Target, a glycerol dehydratase reactivase beta/small subunit family protein from unclassified Haladaptatus (possibly one domain of it): MSNTVPSLRPQILVYHHGGRCDVLDFVEYGIEEEGVPWQVERIPRDELLMVANMAAEDSRLGIGIAIGDGNPSRIVLQHERMPEEQPIFDLSSPTTTQARLLGANSARLAKRTPLKRIRE
Starting binder, a 66-residue minibinder: SEDVAARVAAMSKAEAERLAAEIVRRLREGGLSDEEVGSLKHELHMLQIIQGVKLSPEDYEILQNA

Here is the predicted structure of the unmutated complex.
Amino acid sequence: MSNTVPSLRPQILVYHHGGRCDVLDFVEYGIEEEGVPWQVERIPRDELLMVANMAAEDSRLGIGIAIGDGNPSRIVLQHERMPEEQPIFDLSSPTTTQARLLGANSARLAKRTPLKRIRE
Amino acid sequence: SEDVAARVAAMSKAEAERLAAEIVRRLREGGLSDEEVGSLKHELHMLQIIQGVKLSPEDYEILQNA
């Protein structure tokens, strides 16, 4: 039984498929730099659009991130008000720089401040 | 300085849809600075989140690739 009720706290939720990896670390760095609380949980499901939507709906901030460690790897940033099939960001094979920017943007979305452009 | 979320919340649905189309057009045309792109994407996301503006798959791809 999961003891997780991260939804009881106003936090960005980060659901990752696999174990800890550089992409996850850099997402966390990006969120931390912007000063918004977050919680990480392992959700080993492949349907990353659905997982990101679930994370956003579970979040009291309405913001979720799904991280897949498949081939290619993928990060999805979602808001609870967006359609599941149209996330805010959907990055294939992200670099650690892109992961950090996505993390920062999740926090900026929570604060309703302008997003940073993510370049390839 | 300006509160984009408040401006978007005050719009009619028709105004929000027109602004979203204009933002997509500007993103498609290109030639924008990184700051301009960031600001336009922010405004478009507020239109989607607050006003429920829906993008066609084609327009969504423009937004994602900007």

The structures described here are models, and every outcome comes from computed interface predictions; no affinity was measured.

The binder sat on three stretches of the target: a strand and loop around His79, Arg81 and Met82; a loop and strand from Glu85 to Asp90; and the segment from Leu109 to Arg119, rich in arginine. The binder's third helix supplied most of the contacts. Its Asp34 formed salt bridges with target Arg117 and Arg119, Val37 packed against Arg117, and His42 lay on Arg112, Thr113 and Pro114. Further along, His45 met Ile88, Gln48 met Met82, and Ile49 covered His79, Arg81 and Met82. From the rest of the binder, Ala5 touched Arg112, the backbone of Leu55 hydrogen-bonded to Gln86, and Tyr60 packed on Gln86 and Pro87 while its side chain hydrogen-bonded to the backbone of Pro87.

Each design below carried two edits and was compared with the template, the best design up to that point.

### Design 1: Gln48Met and Glu61Arg

Gln48, on helix 3, packed against target Met82. Glu61, on helix 4, had no steady contact with the target.

With Gln48Met and Glu61Arg, the predicted association of this binder with the target seemed to improve, and both edits were carried forward. Met48 still packed on Met82, and Arg61 still touched nothing steadily. A nonpolar side chain probably suits Met82 better than a polar amide, though the two edits were not tested apart.

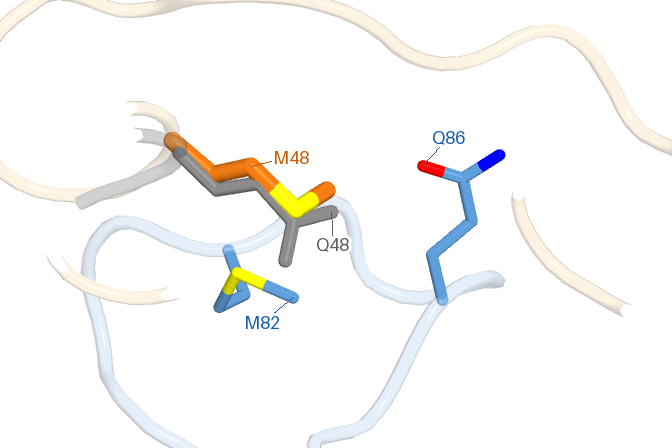
Close-up of Gln48Met, with the old side chain in gray, the new one in orange and target residues Met82 and Gln86 in blue. Here and below, any dashes link polar atoms that lie close in one sampled model; the text counts only contacts that most of the models share.

### Design 2: Met46Tyr and Ile49Tyr

Met46 only grazed target Leu109 and Arg112. Ile49 packed on His79, Arg81 and Met82, and its backbone hydrogen-bonded to Arg81.

Assessed with Met46Tyr and Ile49Tyr, the binder was predicted to fall far below the template, which stayed unchanged. Tyr46 gained a hydrogen bond to the backbone of Thr113, and Tyr49 kept His79 and Met82 and added Leu109, but its packing on Arg81 was gone. Elsewhere, Asp34 no longer packed on Arg117. The larger, more polar tyrosine may fit poorly where isoleucine had been, but the pair leaves the blame unassigned.

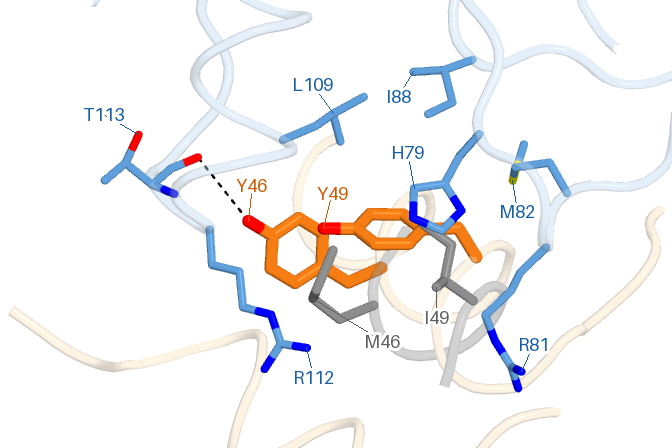
Close-up of Met46Tyr and Ile49Tyr, with target residues His79, Arg81, Met82, Ile88, Leu109, Arg112 and Thr113.

### Design 3: Leu55Pro and Gln64Arg

Leu55, in the loop before helix 4, made a backbone hydrogen bond to target Gln86. Gln64, on helix 4, lay lightly against Pro87, Ile88, Phe89 and Asp90.

Binding verdict for Leu55Pro and Gln64Arg in the binder: much worse, by prediction, so the template stood. Arg64 formed a salt bridge with Asp90 and hydrogen-bonded to its backbone, while Pro55 kept only a faint contact with Gln86. Proline lacks the backbone hydrogen that other residues carry, so the lost hydrogen bond may have contributed. The new salt bridge, at any rate, did not rescue the pair.

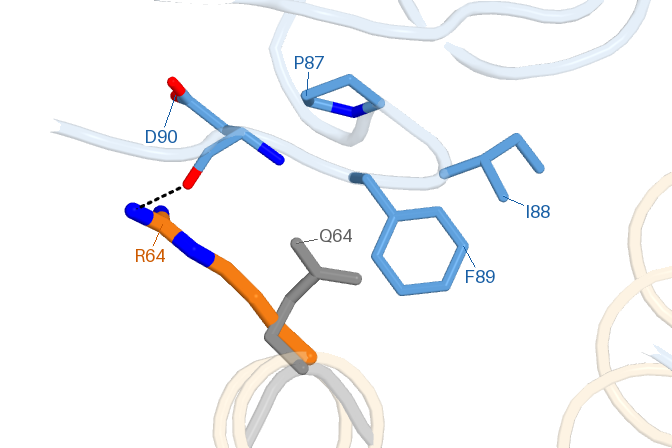
Close-up of Gln64Arg, with target residues Pro87, Ile88, Phe89 and Asp90.

### Design 4: His45Ser and Ile49Asn

His45 packed on target Ile88. Ile49 covered His79, Arg81 and Met82, with its backbone hydrogen-bonded to Arg81.

With His45Ser and Ile49Asn, the modelled association seemed to deteriorate badly, and neither edit was kept. Ser45 only skimmed Ile88, Leu109 and Leu115. Asn49 kept His79 and the backbone bond to Arg81, but lost its packing on Arg81 and Met82. Two small or polar side chains had replaced larger ones beside nonpolar target residues, which probably cost packing; how much each contributed is unknown.

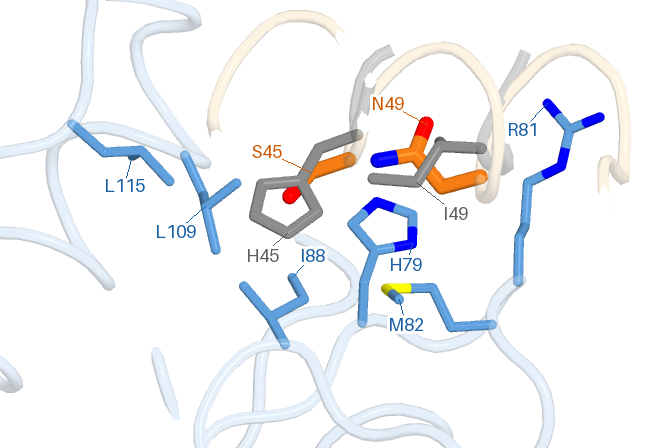
Close-up of His45Ser and Ile49Asn, with target residues His79, Arg81, Met82, Ile88, Leu109 and Leu115.

### Design 5: His45Met and Ala66Glu

The template's His45 still rested on Ile88. Ala66, at the binder's C-terminal end, lightly touched target Arg117.

Assessed with His45Met and Ala66Glu, the binder was predicted to trail the template by a wide margin, and the template was retained. Met45 packed on both Ile88 and Leu115, a broader contact than histidine had made. Glu66 made only light contact with Arg117, Ile118 and Arg119. These contacts do not explain so large a drop.

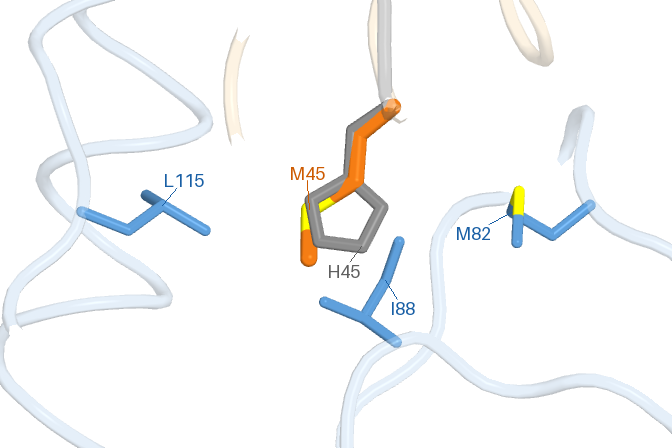
Close-up of His45Met, with target residues Met82, Ile88 and Leu115.

### Design 6: Ala5Val and His45Phe

Ala5, on helix 1, packed against target Arg112, and His45 against Ile88.

Binding verdict for Ala5Val and His45Phe in the binder: improved, according to the predictions, and both edits joined Met48 and Arg61 in the template. Phe45 reached Met82, Ile88 and Leu115 together, while Val5 stayed on Arg112. Gln64 gained a side-chain hydrogen bond to the backbone of Ile88, and His42 lost its bond to the backbone of Thr113. A large, nonpolar aromatic ring probably suits the greasy surroundings of position 45, though Val5 may have helped.

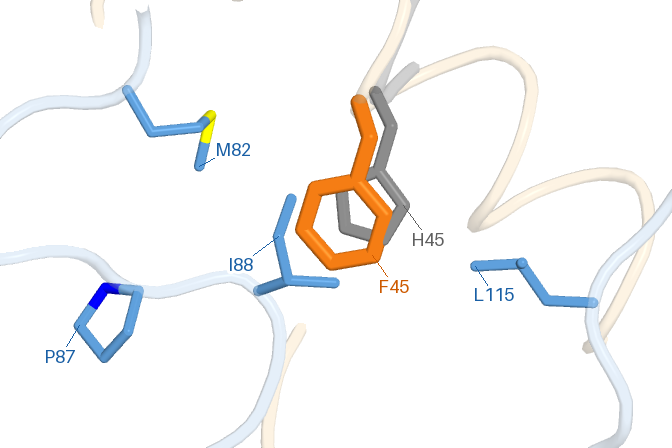
Close-up of His45Phe, with target residues Met82, Pro87, Ile88 and Leu115.

### Design 7: Phe45Leu and Met46Phe

Phe45 now packed on Met82, Ile88 and Leu115 of the target. Its neighbor Met46 brushed Leu109.

With Phe45Leu and Met46Phe, the association seemed, by prediction, to deteriorate, and the template was left alone. Leu45 kept Met82 and Ile88 but lost Leu115; Phe46 packed on Leu109. Lys41 also gained packing on Phe89, and His42 regained its hydrogen bond to the backbone of Thr113. Leucine is smaller than phenylalanine and not aromatic, which may be why the gains elsewhere did not compensate, but the effect of Phe46 was not separated.

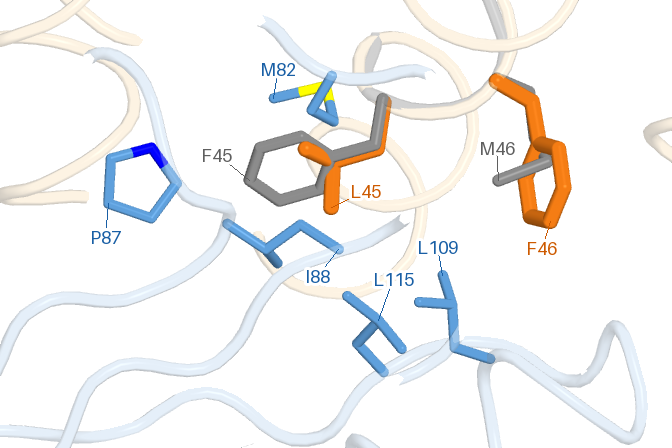
Close-up of Phe45Leu and Met46Phe, with target residues Met82, Pro87, Ile88, Leu109 and Leu115.

### Design 8: Met48Phe and Gln64Glu

Met48 packed on target Met82. Gln64 held the backbone of Ile88 through a side-chain hydrogen bond.

Assessed with Met48Phe and Gln64Glu, the binder was expected to do far worse than the template, so both edits were dropped. Phe48 touched Met82 and also Pro83, but Ile49 lost its packing on Met82. Glu64 gave up the bond to Ile88 and placed a negative charge near target Asp90. Repulsion between those like charges is a plausible part of the loss, with the bulk of Phe48 another suspect.

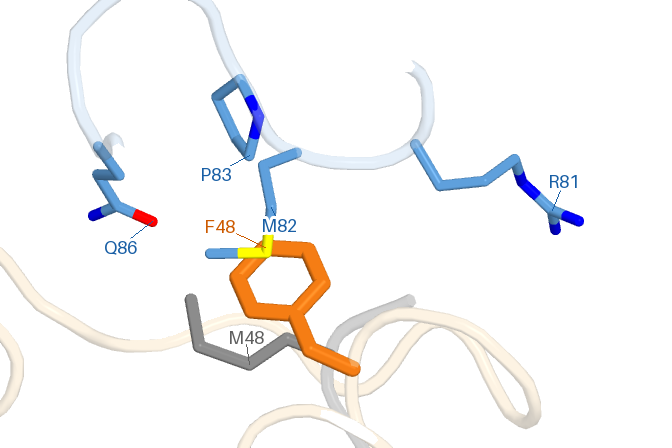
Close-up of Met48Phe, with target residues Arg81, Met82, Pro83 and Gln86.

### Design 9: Asp3Glu and Asp59Asn

Asp3, near the N-terminus, and Asp59, on helix 4, both lacked steady contact with the target.

Binding verdict for Asp3Glu and Asp59Asn in the binder: steady, as predicted, with no reason to replace the template. Neither new side chain gained a steady contact. One edit kept the negative charge and the other removed it, and neither seemed to matter this far from the interface.

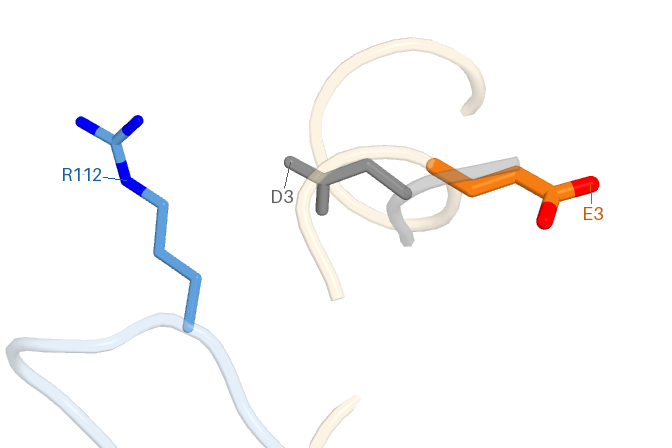
Close-up of Asp3Glu, with target residue Arg112.

### Design 10: Glu2Asp and Ile62Thr

Glu2, near the N-terminus, and Ile62, on helix 4, likewise made no steady contact with the target.

With Glu2Asp and Ile62Thr, the predicted association seemed to hold, and the template remained as it was. Asp2 and Thr62 also stayed clear of the target, which fits the flat result.

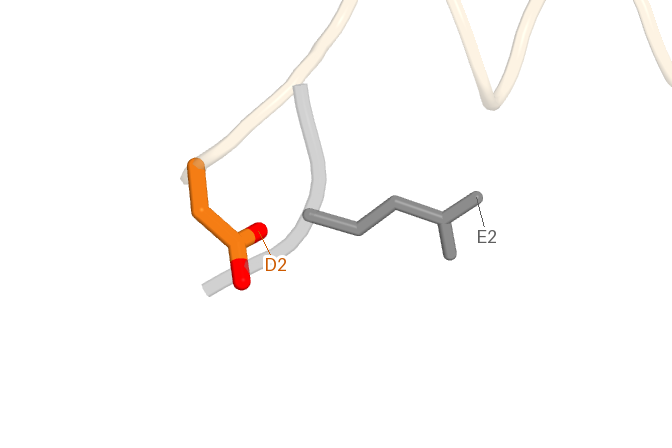
Close-up of Glu2Asp, where no target residue is close enough to be drawn.

### Design 11: Val5Leu and Leu32Phe

Val5 packed on target Arg112, and Leu32, in the loop before helix 3, lightly touched Arg117.

Assessed with Val5Leu and Leu32Phe, the binder was predicted to perform like the template, which was kept. Leu5 still packed on Arg112, and Phe32 still made only slight contact with Arg117. The extra nonpolar bulk apparently added little beside these charged arginines.

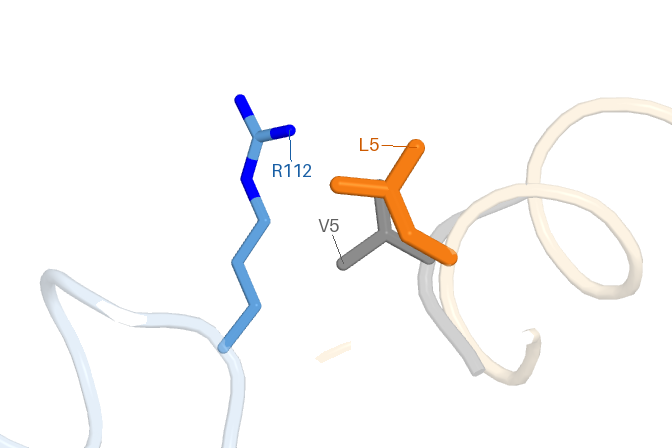
Close-up of Val5Leu, with target residue Arg112.

### Design 12: His42Phe and Leu63Ala

His42 packed on Arg112, Thr113, Pro114 and Leu115 of the target. Leu63, on helix 4, had no steady target contact.

Binding verdict for His42Phe and Leu63Ala in the binder: steady, by the computed ranking, and the template did not change. Phe42 packed on the same four residues, and Ala63 touched nothing steadily. Both histidine and phenylalanine are aromatic, so either ring can probably cover this patch.

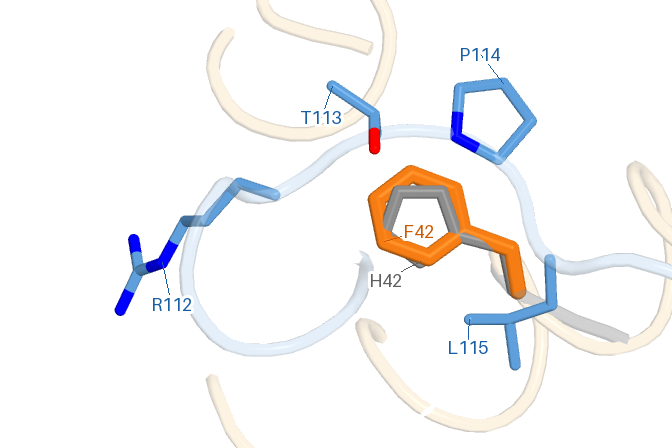
Close-up of His42Phe, with target residues Arg112, Thr113, Pro114 and Leu115.

### Design 13: Ser56Tyr and Tyr60Thr

Ser56 skimmed target Gln86. Tyr60 packed on Gln86 and Pro87, and its side chain hydrogen-bonded to the backbone of Pro87.

With Ser56Tyr and Tyr60Thr, the association seemed to deteriorate sharply in the predictions, and the template was retained. Tyr56 still only skimmed Gln86, while Thr60 had a hydrogen bond to Gln86 in place of the former packing. Gln64 exchanged its bond to the backbone of Ile88 for bonds to those of Pro87 and Asp90, and His42 lost Leu115. Threonine is probably too small to replace tyrosine's broad aromatic surface.

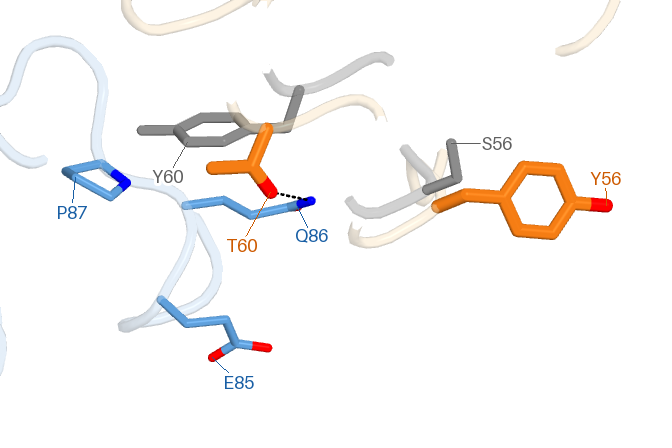
Close-up of Ser56Tyr and Tyr60Thr, with target residues Glu85, Gln86 and Pro87.

### Design 14: Pro57Ala and Tyr60Met

Pro57, at the start of helix 4, lightly touched target Gln86. Tyr60 made the same packing and hydrogen bond as before.

Assessed with Pro57Ala and Tyr60Met, the binder was predicted to underperform the template, and neither edit went forward. Met60 packed on Gln86 but lost both its packing on Pro87 and the hydrogen bond to that residue's backbone; Ala57 lost contact altogether. Methionine has neither the ring nor the hydroxyl of tyrosine, a likely handicap here, although Ala57 may have contributed.

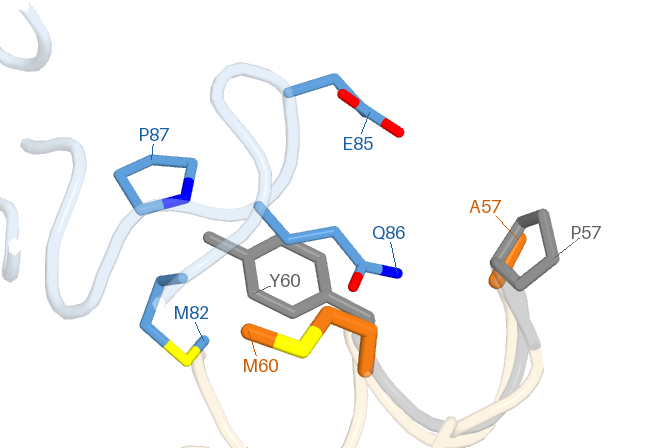
Close-up of Pro57Ala and Tyr60Met, with target residues Met82, Glu85, Gln86 and Pro87.

### Design 15: Ile49Tyr and Gln64Val

Ile49 packed on His79, Arg81 and Met82 of the target, and Gln64 hydrogen-bonded to the backbone of Ile88.

Binding verdict for Ile49Tyr and Gln64Val in the binder: much worse, as modelled, leaving the template in place. Tyr49 kept His79 and Arg81 but lost Met82, and Val64 had no steady contact. Valine's side chain cannot form the hydrogen bond that glutamine made, so its loss may have added to the poorer packing at position 49.

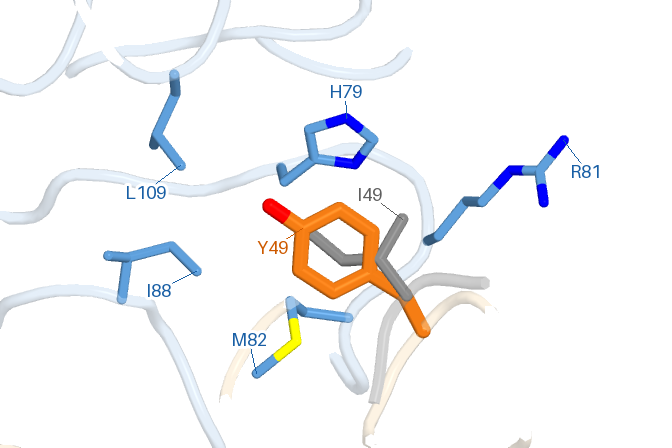
Close-up of Ile49Tyr, with target residues His79, Arg81, Met82, Ile88 and Leu109.

### Design 16: Leu55Val and Ser56Gln

Leu55 held target Gln86 through a backbone hydrogen bond, and Ser56 grazed the same residue.

With Leu55Val and Ser56Gln, the association seemed to hold in the predictions, and the template was unchanged. Val55 kept the backbone bond, and Gln56 still made only slight contact. Because the backbone makes the bond at position 55, swapping one nonpolar side chain for another probably matters little.

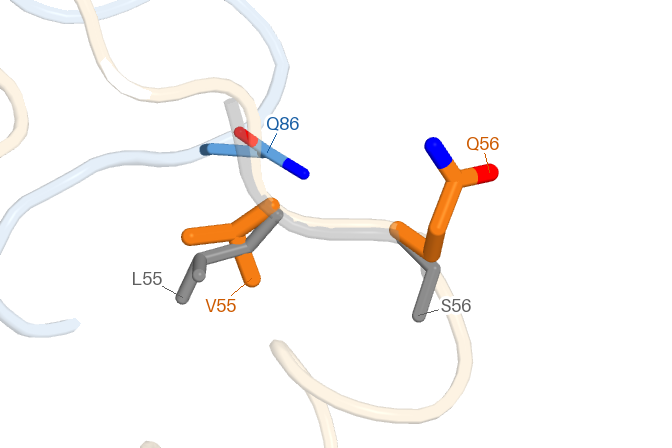
Close-up of Leu55Val and Ser56Gln, with target residue Gln86.

### Design 17: Val5Tyr and Ser39Ile

Val5 packed on target Arg112. Ser39, on helix 3, lightly touched Pro114 and Leu115.

Assessed with Val5Tyr and Ser39Ile, the binder was predicted to perform like the template, so neither edit was adopted. Tyr5 stayed on Arg112, and Ile39 now packed on Pro114. That extra contact brought no visible benefit, perhaps because it lies at the edge of the interface.

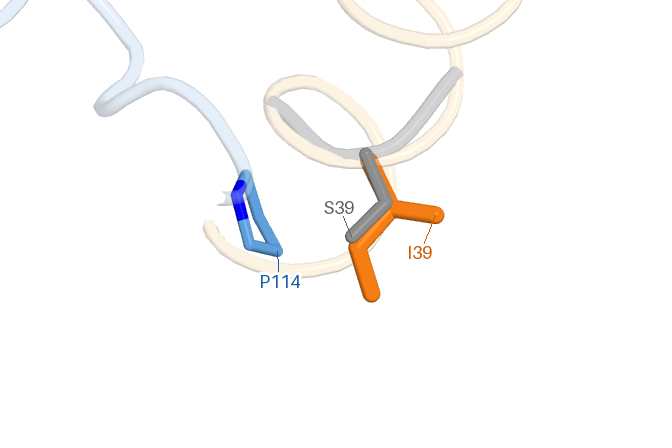
Close-up of Ser39Ile, with target residue Pro114.

### The best design

The best design was the template set by Ala5Val and His45Phe, which also carried Gln48Met and Glu61Arg. It was predicted to be far better than the starting binder, with a confidently modelled interface.

Final binder: SEDVVARVAAMSKAEAERLAAEIVRRLREGGLSDEEVGSLKHELFMLMIIQGVKLSPEDYRILQNA

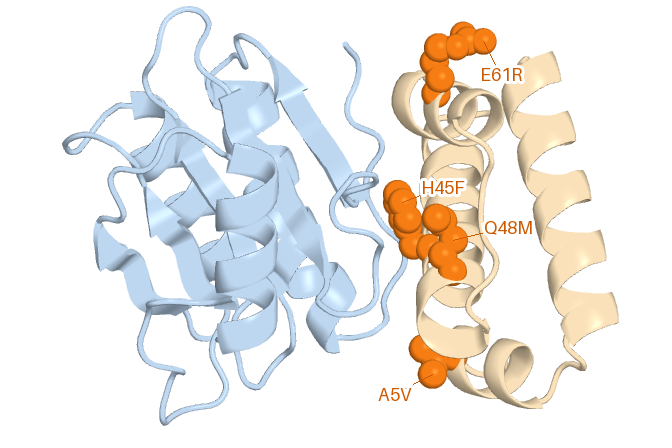
The whole final complex, with the target in pale blue, the binder in pale orange and the side chains that differ from the start shown as orange spheres.

### What this target wants from a binder

The predictions favor a nonpolar core on helix 3. Position 45 faces target Met82, Ile88 and Leu115 and favors phenylalanine; serine, methionine and leucine all appeared in weaker designs, though always with a second edit. Position 48 favors methionine against Met82, with glutamine and phenylalanine both in lower-ranked designs. At position 49, isoleucine is the safest choice: tyrosine twice, and asparagine once, came with large predicted losses.

Helix 4 favors tyrosine at position 60, where it can both pack on Gln86 and Pro87 and hydrogen-bond to the backbone of Pro87. Position 64 favors a neutral, polar glutamine. Arginine, glutamate and valine there all accompanied large losses, and glutamate has the added drawback of sitting near Asp90. At position 55, keep a residue whose backbone can bond to Gln86; valine served as well as leucine, while proline is best avoided.

Other positions look more forgiving. An aromatic residue at 42 covers the Arg112 to Leu115 patch, whether histidine or phenylalanine, and position 5 accepts valine, leucine or tyrosine against Arg112. Asp34 and Val37 were never edited, but an acidic residue at 34 makes sense opposite Arg117 and Arg119. Edits at positions that never touch the target, such as 2, 3, 59, 62 and 63, are predicted to change little.

The broader caution is that a new contact is not necessarily a gain. Several designs added a salt bridge, a hydrogen bond or more packing and still ranked lower, so the predictions favor protecting the nonpolar core and the helix 4 hydrogen bonds before reaching for extra contacts.